Designing a minibinder against a MoaD/ThiS family protein

The target was a MoaD/ThiS family protein from Bacteroidota: MGRANVIINFVKINHKAQMKINLTFFGKFRSLAENKTIEIQDETSLQSLINELKTIYPEIKNEDFLMMVNETFQNPKTVLNDGDKVSVISVVDGG

The starting binder was: SRKERREAVKRALRGALRRLRRKARRALRDGKISEDFARYLLRLIVKFERAMIDVLDHADDDPDKAVRFVKRATASFVKNINEQLAAQ

Folding the sequences together gives this model.
Amino acid sequence: MGRANVIINFVKINHKAQMKINLTFFGKFRSLAENKTIEIQDETSLQSLINELKTIYPEIKNEDFLMMVNETFQNPKTVLNDGDKVSVISVVDGG
Amino acid sequence: SRKERREAVKRALRGALRRLRRKARRALRDGKISEDFARYLLRLIVKFERAMIDVLDHADDDPDKAVRFVKRATASFVKNINEQLAAQ
């Protein structure tokens, strides 16, 4: 058990808790993906997810957009939970 | 018609957000919030409005879902801004 403790710690580090986030795209972004599920590290904030999405979807990198969590407006510092529905919403110009 | 319903939802959205902007400006005038925070809130309100209009304008495949989303999202947004104003 003490020697397996090193192996157990390695397994815990390599199995760092991850959570599934359900992405839904609205507006002009609807063609990116529907019902897309992604895995991210546990305790990831909404702001960190935003930064990652700009990497994954270059189509939104230079676009203005809004994020909602479970159809509610949340502070960007909000920590996401497993199974959260995150809506990525394009912002119209002059519309 | 769907077009008339969509325009009615936009009108309700704009009305709710106009009241919210007036509340933020009143808080600024009363010295309850800074000019920088008021500008942040006012810009966020415009961004939210434009996002909800985009949802409604791209909802031809499921207009009822878009309306439900916009109504719930707007109520949540108004609540959030009121909470931010109260925390100052």

Every structure and binding outcome described here was computed, and none was measured experimentally.

The first variant, N80Q in the binder's third helix, ranked worse than the starting design. Like the asparagine, Gln80 lay against target Phe73, and it added a hydrogen bond to that residue's backbone. Binder Ser76 lost its own bond to the same backbone, so the new contact may have been only a trade.

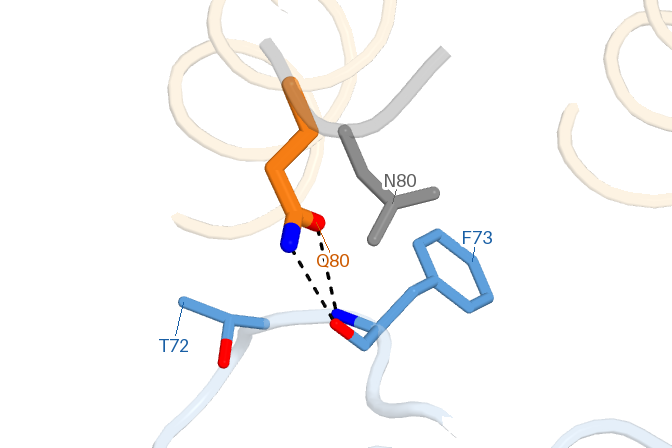
N80Q beside target Thr72 and Phe73, with the old side chain gray, the new one orange and target residues blue. These views use one predicted model apiece and draw its polar contacts as dashes; the text goes by what most predictions agree on, which may be fewer bonds.

Combining F69L and S76E, also in helix 3, lowered predicted affinity. Binder Phe69 had spanned target Phe26, Met68, Glu71, Ser87 and Ile89, whereas leucine reached only Phe26. Glu76 lacked the serine's hydrogen bond to target Phe73, and binder Leu44 and Lys47 also lost contacts. Either substitution could have been responsible.

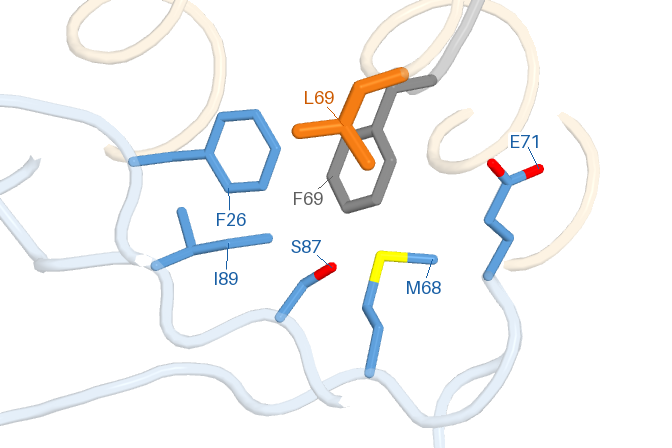
F69L with target Phe26, Met68, Glu71, Ser87 and Ile89.

D54S with H58Y, in helix 2, outperformed the start in silico and became the baseline. Ser54 gave up the aspartate's contacts with target Gly27, Lys28 and Val92, but kept a hydrogen bond to Ser90 and added one to its backbone. Tyr58, like the histidine, rested on target Gly27 and Lys28 and made a backbone hydrogen bond to Arg30. The gain could not be assigned to either alone.

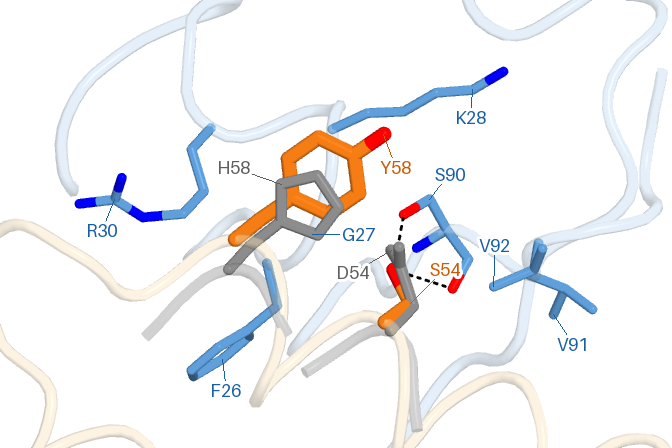
D54S and H58Y with target Gly27, Lys28, Arg30 and Ser90.

K65A in helix 3 was predicted to be tolerated, ranking about level with the baseline, and was not kept. Alanine lost the lysine's contact with target Phe26, which apparently contributed little.

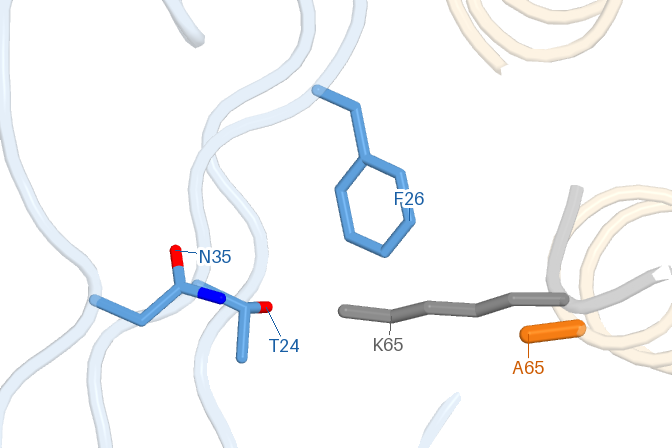
K65A near target Thr24, Phe26 and Asn35.

A variant carrying A12E, F69R and S76T ranked far worse. Binder position 12, in helix 1, had no stable target contact before or after. Arg69 formed a salt bridge with target Glu71 but abandoned Met68, Ser87 and Ile89, while Thr76 lost the hydrogen bond to target Phe73. Placing a charge on a largely hydrophobic patch was one plausible cost.

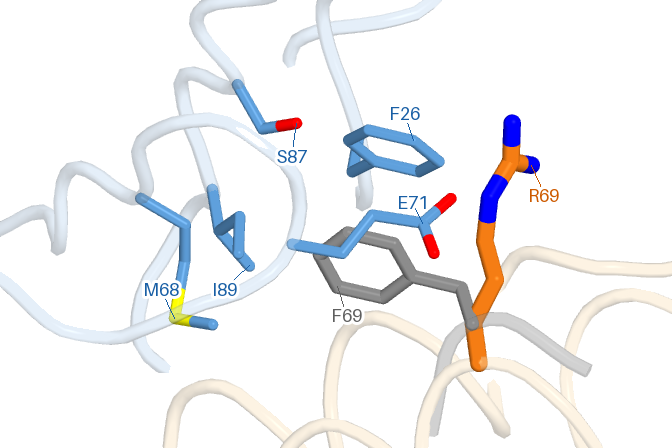
F69R with target Phe26, Met68, Glu71 and Ile89.

Predicted affinity was higher with V55I, R68A and N80Q, and all three entered the baseline. Ile55 in helix 2 kept the valine's contact with target Phe26 and also reached Ile89, while binder position 68 engaged the target in neither form. Gln80 again bonded to the backbone of target Phe73, and this time binder Ser76 found the backbone of target Glu71. Since N80Q alone had hurt the starting design, the gain probably depended on its companions or the changed background.

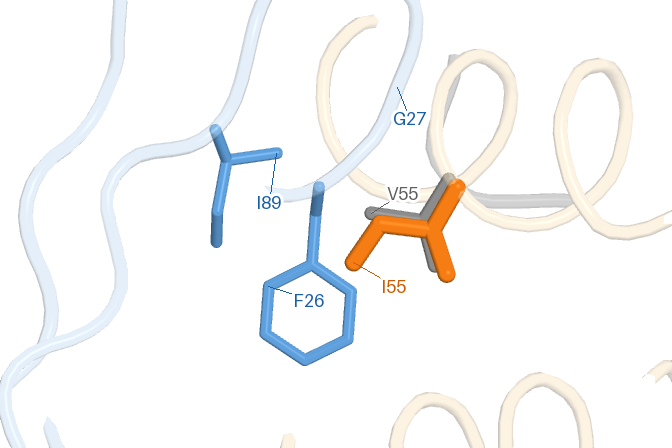
V55I with target Phe26, Gly27 and Ile89.

Y58R was predicted to be severely damaging. The tyrosine had covered target Gly27 and Lys28, but with arginine the binder could not be placed reliably, leaving no contacts to interpret. A positive charge near target Lys28 and Arg30 may have been unfavorable.

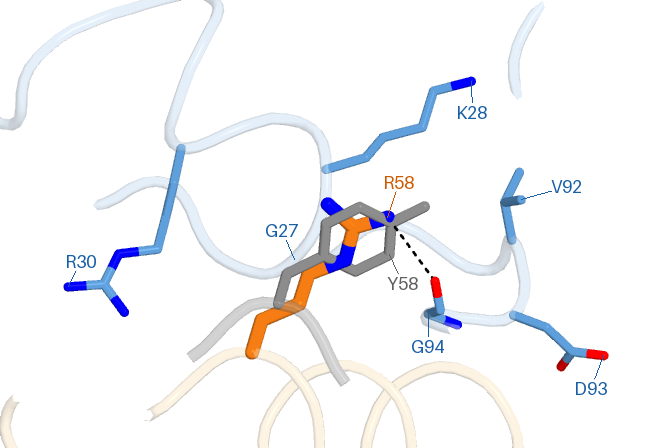
Y58R near target Gly27, Lys28 and Arg30.

With A73L in helix 3, the design was expected to be a stronger binder, and it became the baseline. Alanine had touched only target Met68, while leucine reached both Met68 and Glu71. Although binder Phe69 lost contact with target Ile89, the larger hydrophobic side chain probably filled spare room beside the methionine.

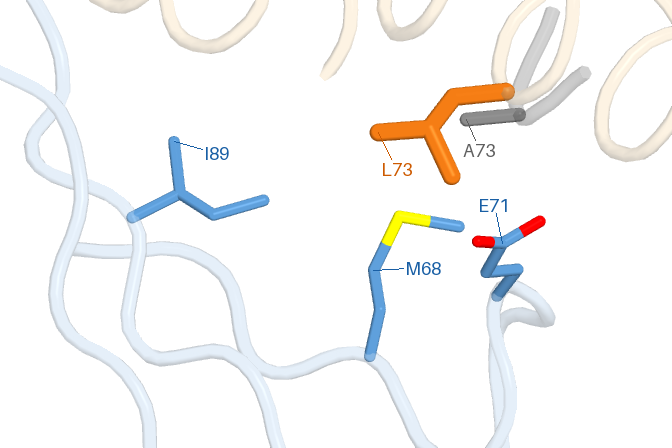
A73L with target Met68, Glu71 and Ile89.

Y58A underperformed in silico. Alanine preserved the backbone hydrogen bond to target Arg30 and the contact with Gly27, but fell short of Lys28, suggesting that the ring's coverage of this loop mattered.

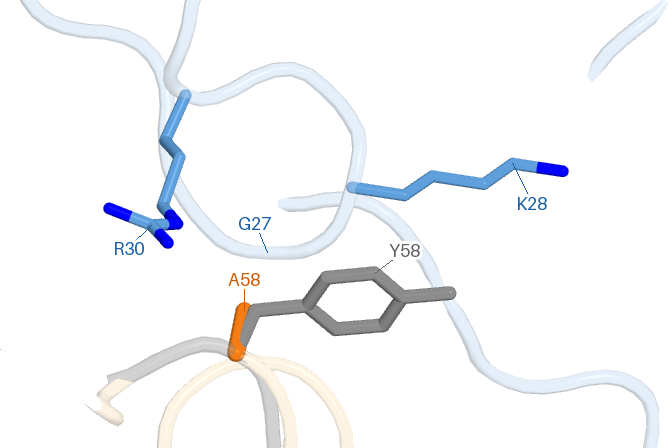
Y58A with target Gly27, Lys28 and Arg30.

Pairing L44R with S54F in helix 2 gave much lower predicted affinity, and no dependable model of the complex. Leu44 had lain against target Phe73, and Ser54 had hydrogen-bonded to target Ser90. Either a charge at the hydrophobic contact or a bulky ring at the polar one could have disrupted the fit.

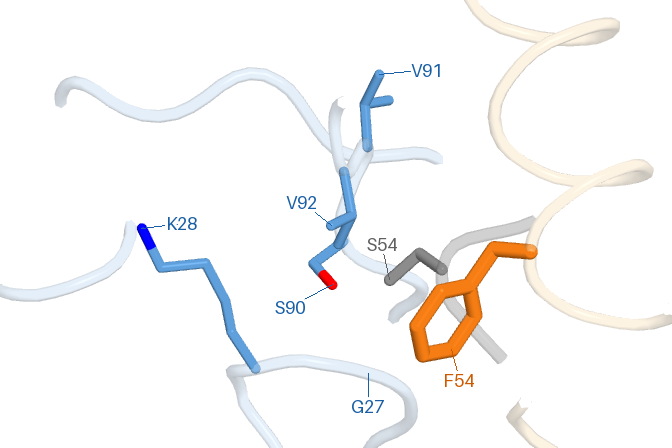
S54F near target Gly27, Lys28, Ser90 and Val92.

F48L, A51L and F69S together ranked far worse, and the binder's placement was again uncertain. In the baseline, Phe48 had contacted target Leu66 and Met68, Ala51 target Leu66 and Ile89, and Phe69 target Phe26 and Glu71. Removing both rings while enlarging the alanine probably spoiled the match to this hydrophobic surface, though the effects could not be separated.

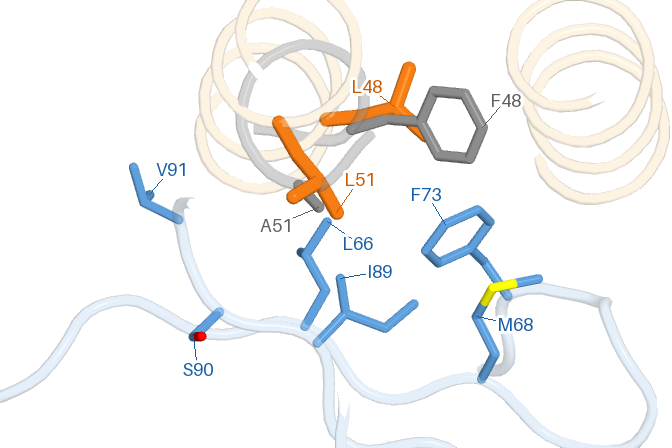
F48L and A51L near target Leu66, Met68 and Ile89.

R72K in helix 3 left predicted affinity essentially unchanged, and the baseline kept its arginine. Lysine maintained the salt bridge to target Glu71 and also leaned against it, so either positive side chain seemed adequate.

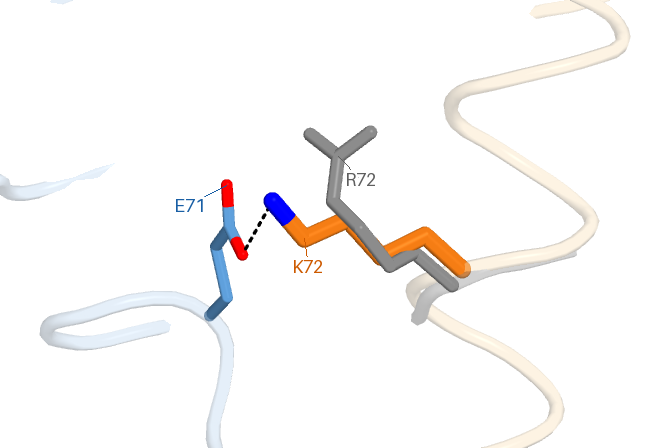
R72K with target Glu71.

K47E in helix 2, with D61Q in the following loop, was expected to give a weaker binder. Lys47 had formed a salt bridge with target Asp64, bonded to the backbone of Phe65 and lain along Phe65, Leu66 and Val91. Glutamate, perhaps repelled by Asp64, merely grazed Val91. Gln61 lost the salt bridge to target Arg30, although binder Asp60 took it over, and binder Ser54 lost a bond to target Ser90.

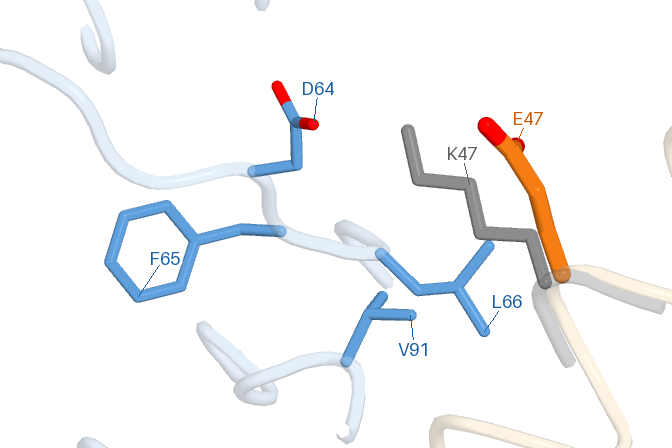
K47E with target Asp64, Phe65, Leu66 and Val91.

Predicted affinity fell sharply with L73N. Asparagine still touched target Glu71 but lost Met68. Because it is close to leucine in size, the result pointed to a need for hydrophobic character here.

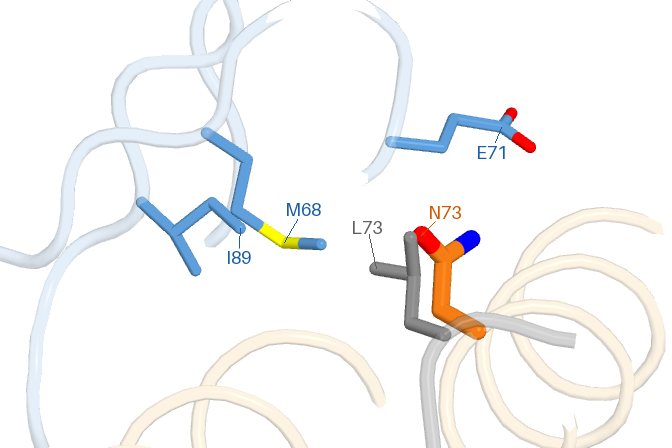
L73N with target Met68, Glu71 and Ile89.

Y58V ranked worse than the baseline. Valine touched target Gly27 and Arg30, but lost both the Lys28 contact and the backbone hydrogen bond to Arg30. A short, branched side chain seemed a poor replacement for the ring.

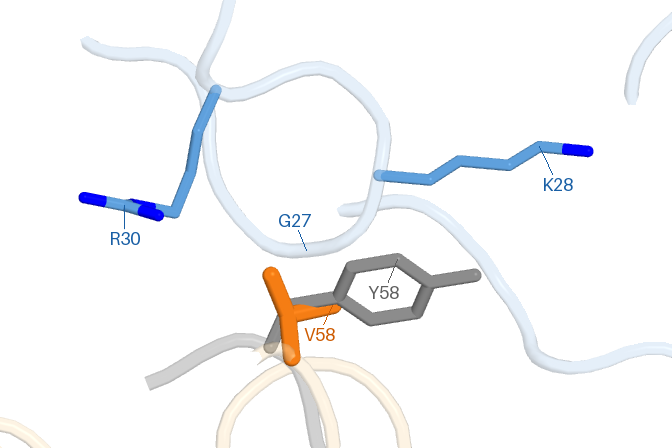
Y58V with target Gly27, Lys28 and Arg30.

The variant with L44Y and Y58W underperformed in silico. Trp58 reproduced the tyrosine's contacts, and Tyr44 kept target Phe73 while adding Leu66 and a hydrogen bond to the Met67 backbone. Binder Phe37 and Tyr40 also joined the interface. However, binder Lys47 lost target Val91, and binder Phe69 and Ser76 lost target Glu71. These mixed changes did not clearly explain the result.

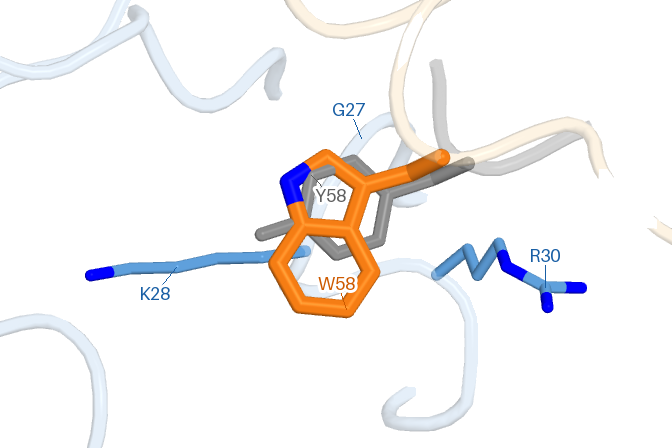
Y58W with target Gly27, Lys28 and Arg30.

F48S with R50Y, both in helix 2, was predicted to be highly damaging. Serine only brushed target Leu66, where phenylalanine had covered Leu66 and Met68. Tyr50 stayed against target Val91 and Val92 but lost the backbone-to-backbone hydrogen bond with Val92. Both losses may have contributed.

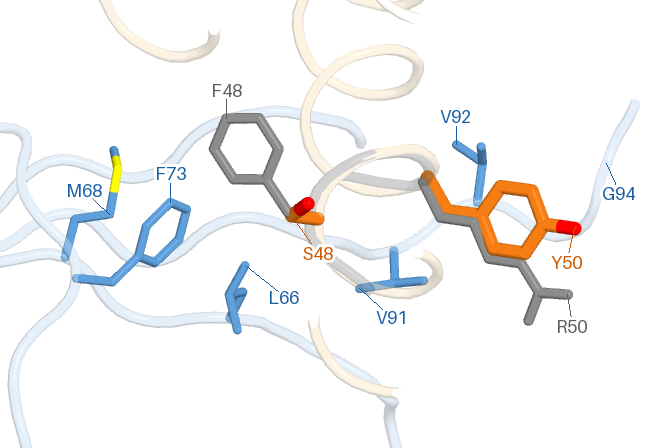
F48S and R50Y with target Leu66, Met68, Val91 and Val92.

S54N had lower predicted affinity. Asparagine kept a hydrogen bond to target Ser90, but exchanged the bond to its backbone for bonds to the backbones of Lys28 and Val92. Binder Ile53 meanwhile lost contact with target Val92, hinting that the larger residue disturbed the local fit.

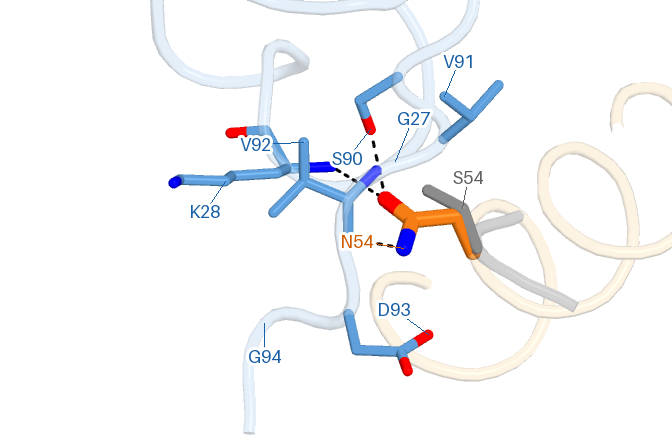
S54N with target Lys28, Ser90 and Val92.

The best design overall carried D54S, V55I, H58Y, R68A, A73L and N80Q. It ranked far better than the start, and its interface was predicted with confidence.

Its sequence was: SRKERREAVKRALRGALRRLRRKARRALRDGKISEDFARYLLRLIVKFERAMISILDYADDDPDKAVAFVKRLTASFVKQINEQLAAQ

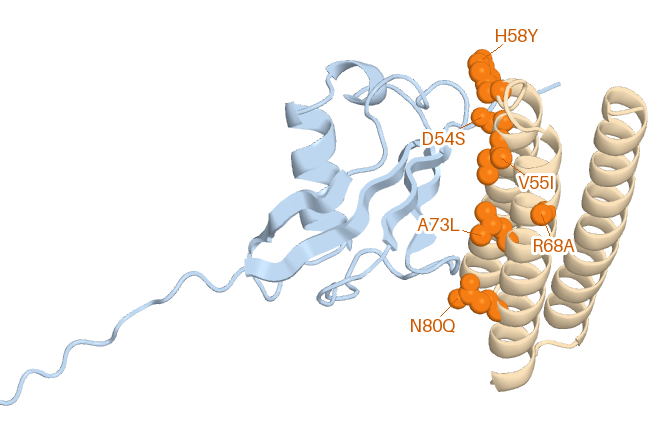
The final complex, with the target pale blue, the binder pale orange and side chains that differ from the start as orange spheres.

The predictions favored a hydrophobic face on binder helices 2 and 3, with Phe48, Ala51, Ile55, Phe69 and Leu73 covering target Phe26, Leu66, Met68 and Ile89, and binder Leu44 meeting target Phe73. Single substitutions gave the clearest support for leucine at binder position 73, tyrosine at 58 and a small hydrogen-bonding serine at 54. Around these, the favored design paired binder Lys47 with target Asp64, binder Asp61 with target Arg30, and a positive side chain at 72 with target Glu71. Binder Arg50, Ser76 and Gln80 added hydrogen bonds to the target backbone.

The predictions argued against a polar residue at binder position 73, short or positive side chains at 58, and enlarging Ser54. Less directly, combined substitutions argued against removing the rings at 48 and 69 or reversing the charge at 47. Extra contacts alone did not ensure a better ranking, particularly when existing ones were lost in exchange.